# Mutations in a minibinder against nitrile hydratase subunit beta

The target was nitrile hydratase subunit beta from Paenibacillus.

Target sequence: MNRIFNHLEQVDLIGKLADMKEQHYRQTVLISALLELLIEKGQLTHSELENKLVQLDAINPDPIYPKQ

Starting minibinder: SPQLQRYVDIMEEQFKEAKESGDPEKVAEKLRKIFLKELAEAADDPTLLVAIAIASQMFQDVLLELAESQAGDDDEEIDEIAEEAFSRMRRLAQ

Predicted complex (target, then binder):
Amino acid sequence: MNRIFNHLEQVDLIGKLADMKEQHYRQTVLISALLELLIEKGQLTHSELENKLVQLDAINPDPIYPKQ
Amino acid sequence: SPQLQRYVDIMEEQFKEAKESGDPEKVAEKLRKIFLKELAEAADDPTLLVAIAIASQMFQDVLLELAESQAGDDDEEIDEIAEEAFSRMRRLAQ
Repeated sequence: MNRIFNHLEQVDLIGKLADMKEQHYRQTVLISALLELLIEKGQLTHSELENKLVQLDAINPDPIYPKQ
Repeated sequence: SPQLQRYVDIMEEQFKEAKESGDPEKVAEKLRKIFLKELAEAADDPTLLVAIAIASQMFQDVLLELAESQAGDDDEEIDEIAEEAFSRMRRLAQ
């Protein structure tokens, strides 16, 4: 009785998850750009950033670091 | 940092909302807007800006884990994952 309904729910959840992953990536890019600008303007040093990341001890998305 | 403490408090409230509503994508969208507002309010404090950005990304990771749990994966550990993340965020606020 509910097989079509359950399938539509699965498609909706997969679509929402894909949207969340897309926006997560976009936020990572935004954060990387923010960090790069702060360092270029002399408002943040690499040591200050490294110290904050050590305080977190862990979730370390590569795009959050400034690009070379 | 009082601003970051309030932000983390909002995140914990919104994590509970995402669990209760079953709509973590909507909460994630809301928090991305709050993130931009928090950045604007901290614009003159680069150390705080970095902390806010890191905390925001950690929260989006938690919401993504919650969404994957609700899609039929393993949801036994989501409360533990979230609690650890909020604890780490609060250490940043010190």

All structures and changes in binding were computed predictions, unconfirmed by measurement.

## I54D + A67T

The binder's I54 and A67, both in helix 3, rested against target L56 and M20, respectively. There was reason to expect weaker binding from I54D + A67T, so the starting design remained the current lead. No reliable pose emerged. A charge facing leucine may have been costly, but neither mutation was tested alone.

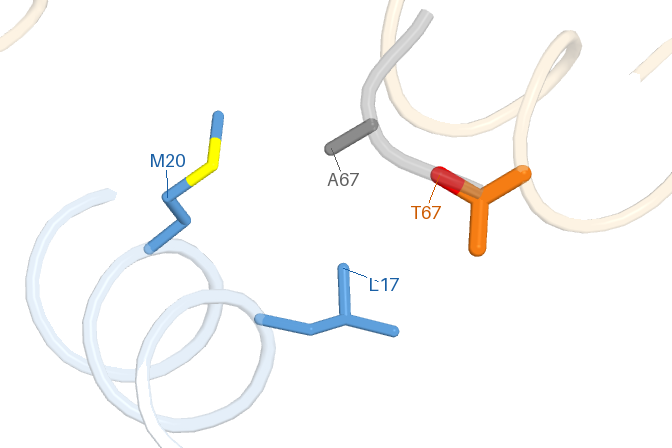
A67T overlaid on the earlier pose, with the old side chain gray, the new one orange, and target L17 and M20 blue. These views use one predicted model apiece and draw its polar contacts as dashes; some don't hold up in repeat predictions, and the text doesn't count them.

## L36V + L64Q

Binder L36 in helix 2 grazed target L30, while L64 in helix 3 lay against target K21. Given L36V + L64Q, the candidate was expected to fall short of the current lead. Its placement was uncertain, and either lost leucine could have been responsible.

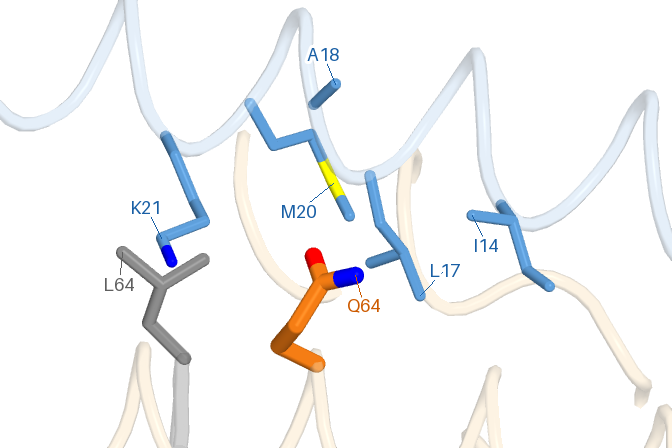
L64Q among target L17, M20 and K21.

## P46A + R88K

Binder P46 in helix 3 touched target Q43, and R88 in helix 4 touched target L56. Predicted binding went up with P46A + R88K, and this candidate became the current lead. The alanine kept its contact, the lysine only skimmed target L56, D57 and A58, and binder L64 gained target H24. These small changes singled out neither mutation.

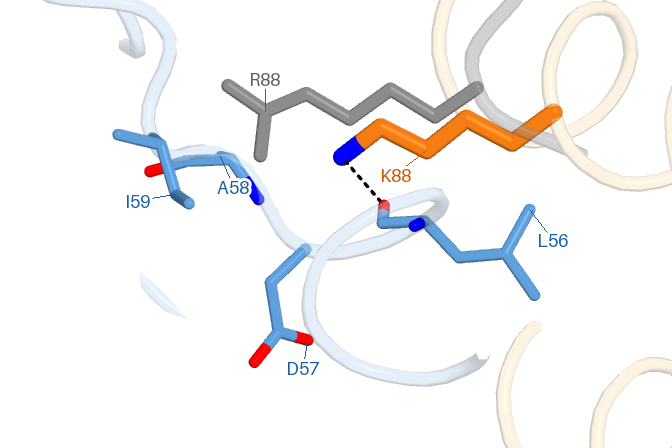
R88K beside target L56, D57, A58 and I59.

## A51D

Binder A51 in helix 3 had no consistent target contact. There was reason to expect stronger binding from A51D, and it was carried forward. The aspartate formed a salt bridge with target K52, which binder V50 now also touched. Pairing that charge probably outweighed losses elsewhere, including binder Q57's hydrogen bond to target H24.

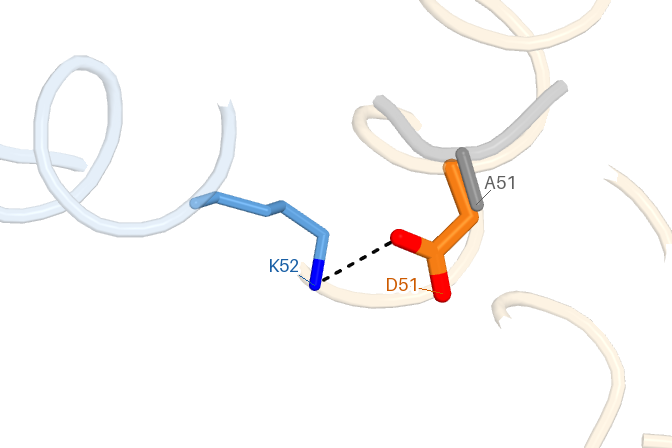
A51D beside target K52.

## L64F

Binder L64 now sat against target K21 and H24. Given L64F, the candidate was expected to bind far more weakly than the current lead. It had no dependable pose, perhaps because the rigid ring was too large for a site that accommodated leucine.

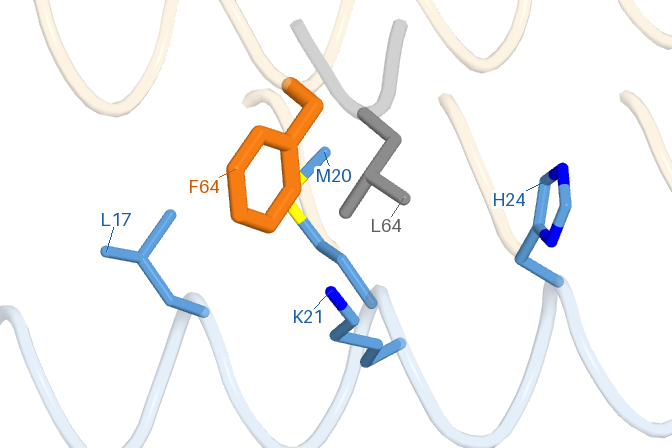
L64F among target L17, M20, K21 and H24.

## A67S

Binder A67 leaned on target M20. Modelled binding rose with A67S, which joined the current lead. Serine kept that contact, and binder D23 gained a salt bridge to target K16. The benefit may have come from a subtle repositioning. A small polar group was evidently tolerated here, so the earlier threonine could not be faulted for polarity alone.

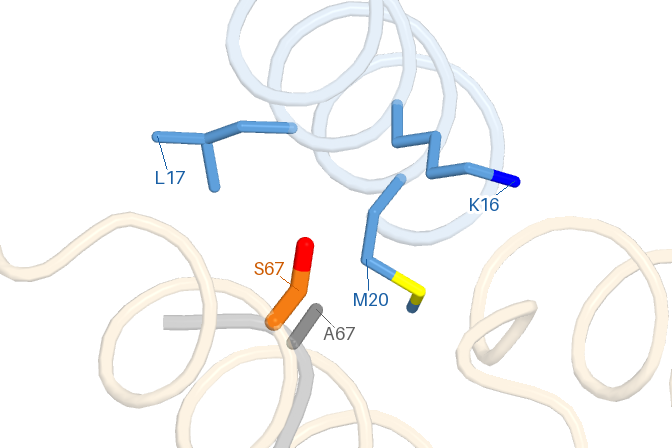
A67S near target K16, L17 and M20.

## Q70P

Binder Q70 in helix 3 brushed target L13. There was reason to expect much weaker binding from Q70P. The proline made no lasting contact, and binder D23 lost its bridge to target K16. Proline cannot donate a backbone hydrogen bond and probably distorted the helix.

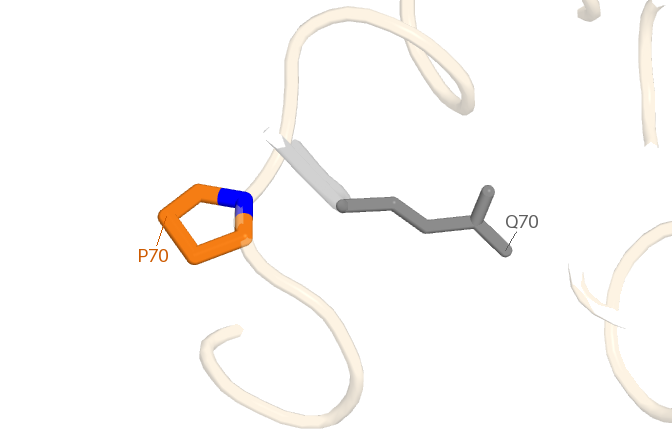
Q70P, with the old binder overlaid on the new pose.

## R32E + A71V

Binder R32 in helix 2 hydrogen-bonded to target Q23 and touched L30, but also lay against the like-charged target R26. Binder A71 in helix 3 touched target L17. Given R32E + A71V, the candidate was expected to surpass the current lead, and it took over. Glutamate kept those contacts and formed a salt bridge with R26, while valine reached target L13, I14 and L17. Both charge complementarity and broader nonpolar contact plausibly helped.

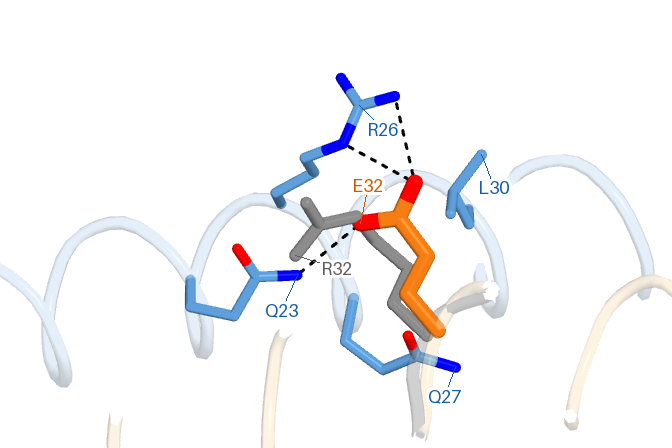
R32E among target Q23, R26, Q27 and L30.

## A46P + V71E

Binder A46 lightly touched target L38 and Q43, and V71 covered target L13, I14 and L17. Predicted binding dropped with A46P + V71E. The restored proline met Q43, but glutamate only skimmed L13 and L17. A charge probably suited that nonpolar patch poorly, though the proline may have contributed.

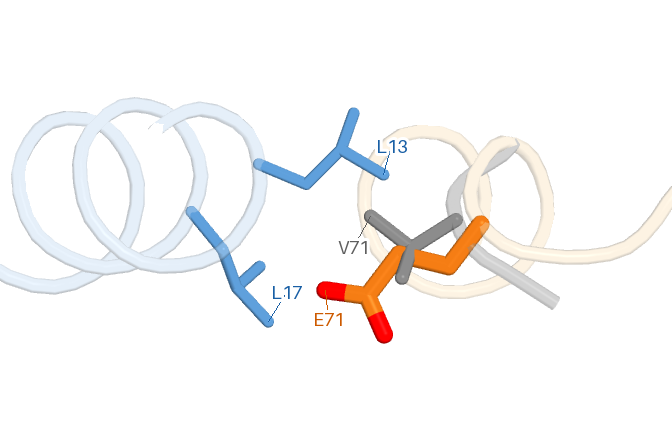
V71E near target L13 and L17, with the old binder overlaid on the new pose.

## A53F

Binder A53 in helix 3 rested on target I31. There was reason to expect far weaker binding from A53F. The ring reached target I31, L34, L35 and L38, yet binder D23 and E25 both lost target K16. Its bulk may have wedged the helices apart, despite the added local contact.

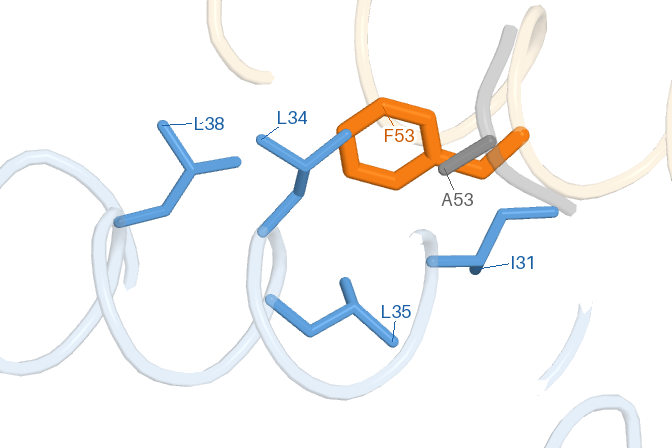
A53F against target I31, L34, L35 and L38.

## K26S

Binder K26 in helix 2 had no regular partner on the target. Given K26S, the candidate was expected to fall far behind the current lead. Serine had no partner either, and nearby contacts loosened. The interface did not explain so large an effect, although serine's lower helix propensity might have mattered.

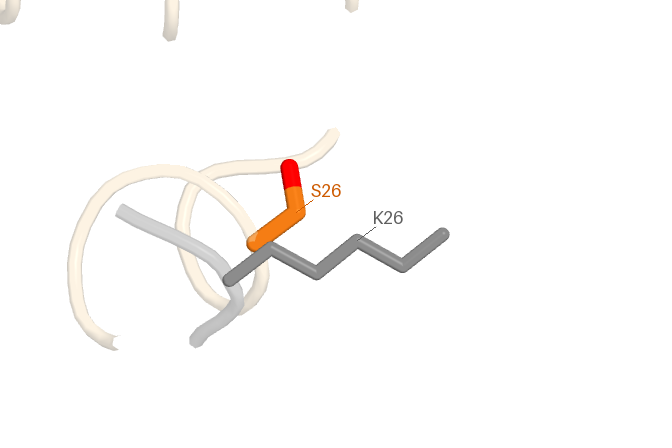
K26S on the binder.

## E32V + D44N

Binder E32 engaged target Q23, R26 and L30, while loop residue D44 grazed target Q43. Computed binding went down with E32V + D44N. Asparagine kept the faint contact, but valine merely brushed target Q27. Losing the salt bridge and hydrogen bond was the likelier cause.

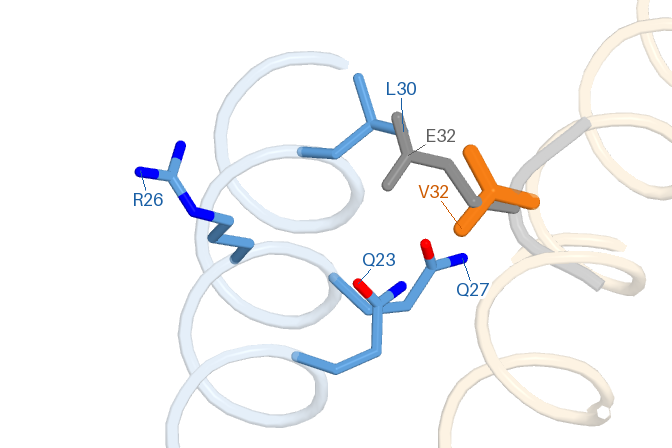
E32V near target Q23, R26, Q27 and L30.

## L63M

Binder L63 in helix 3 lay against target M20. There was reason to expect weaker binding from L63M. Methionine kept the contact, but binder D23's bridge to target K16 disappeared. The more flexible side chain may have supported this region less firmly.

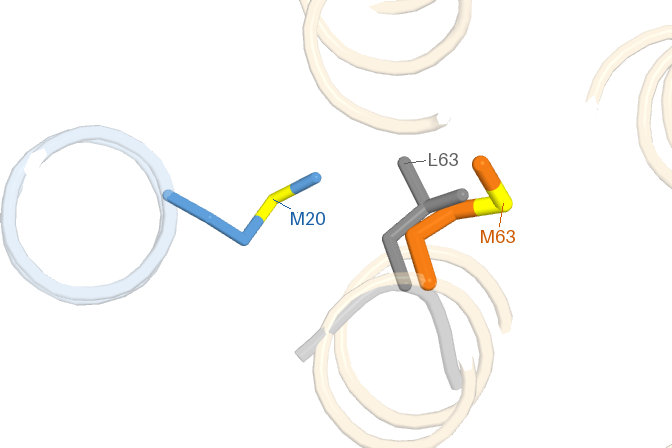
L63M beside target M20.

## E25L + F35N

In helix 2, binder E25 touched target K16, D19 and M20, and F35 covered target Q27 and I31. Given E25L + F35N, the candidate was expected to trail the current lead by a wide margin. Leucine lost K16, and asparagine retained only a glancing contact with Q27. Removing an acid near lysine and a ring over isoleucine could each have hurt.

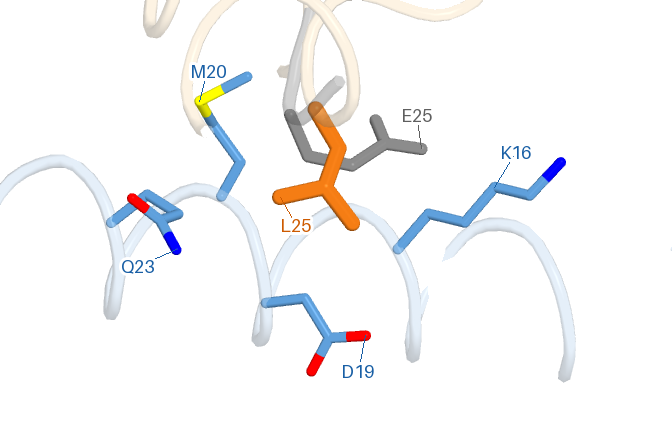
E25L near target K16, D19, M20 and Q23.

## E29R + D51E

Binder E29 in helix 2 skimmed target Q23, and D51 paired with target K52. Predicted binding fell steeply with E29R + D51E. Both contacts survived, although binder V50 lost K52. Added positive charge near target R26, or the longer acid, might have disturbed the fit, but the cause remained unclear.

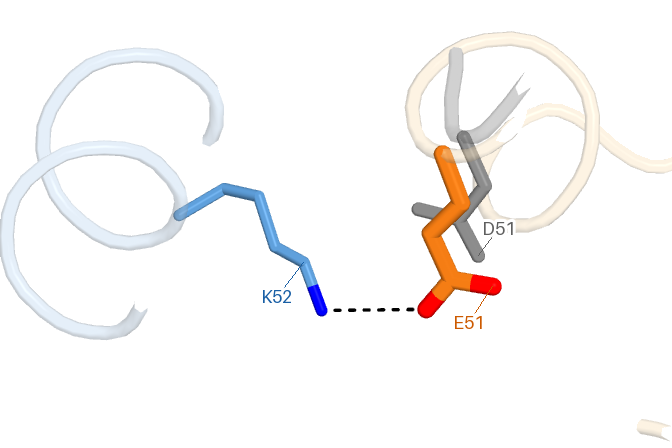
D51E beside target K52.

## D61R + E68I

In helix 3, binder D61 hydrogen-bonded to target H24, and E68 lay along target L17. There was reason to expect much weaker binding from D61R + E68I. Isoleucine kept L17, while arginine traded H24 for a salt bridge with target D62. The new pair apparently did not compensate, though isoleucine's share of the loss was unknown.

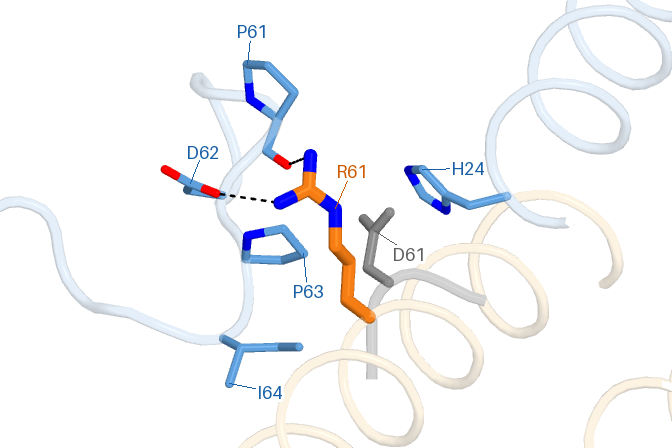
D61R with target H24 and D62.

## E29K + K88R

Binder E29 grazed target Q23, while K88 by now touched target L56 and formed a salt bridge with target D57. Given E29K + K88R, the candidate was expected to bind far less well than the current lead. The pose shifted. Lysine still grazed Q23, but arginine only brushed target N60. Either the lost bridge or this second charge reversal at binder position 29 could have been responsible.

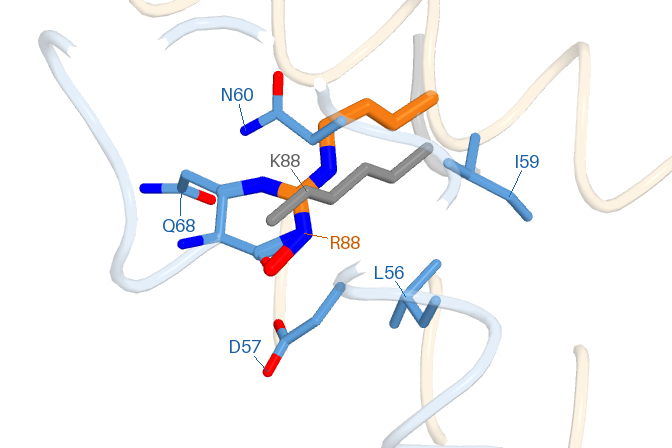
K88R near target L56, D57 and N60.

## S21T

Binder S21 in helix 1 made no sustained target contact. Modelled binding declined with S21T. Threonine made none either, while binder E25 lost target K16 and M20. Any effect was presumably indirect, perhaps through the extra methyl group crowding the fold.

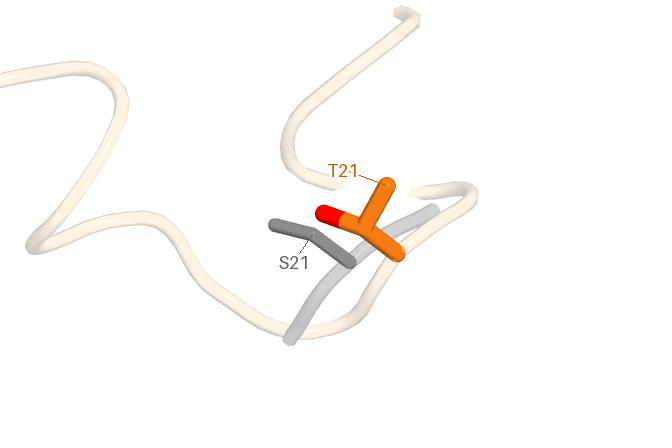
S21T on the binder.

## What the target wants from a binder

The best design carried R32E + P46A + A51D + A67S + A71V + R88K. It had a confidently modelled interface and was predicted to bind far better than the start.

Final minibinder: SPQLQRYVDIMEEQFKEAKESGDPEKVAEKLEKIFLKELAEAADDATLLVDIAIASQMFQDVLLELSESQVGDDDEEIDEIAEEAFSKMRRLAQ

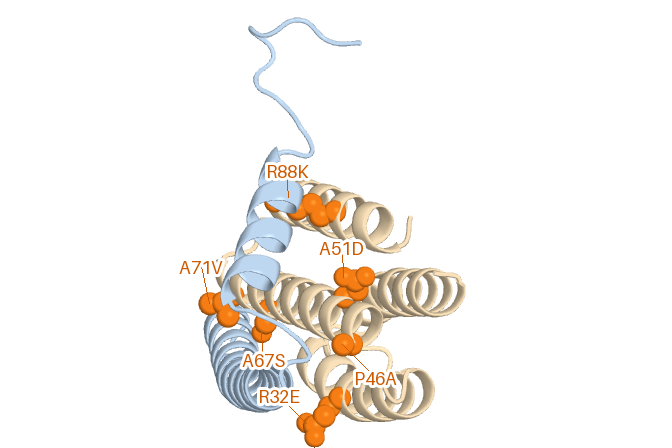
The final complex, with the target pale blue, the binder pale orange and mutated side chains as orange spheres.

The predictions favored complementary charges spread along the interface: binder D23, E32, D51 and K88 opposite target K16, R26, K52 and D57, respectively. Of these, only the aspartate at 51 was tested alone. Binder Q57 and D61 supplied hydrogen bonds to target T28 and H24.

Between those pairs, the models preferred closely fitted side chains: small alanine at binder 53 against target I31, serine at 67 against target M20, and leucines at 63 and 64 around target M20, K21 and H24. Binder F35 over target I31 and V71 over target L13, I14 and L17 added nonpolar cover, though their support came from paired mutations.

The predictions disfavored phenylalanine at binder 53 or 64 and proline at 70. Less certainly, they argued against acids at 54 or 71 and positive charges at 29 or 61. They also favored keeping binder S21 and K26, even though neither steadily touched the target.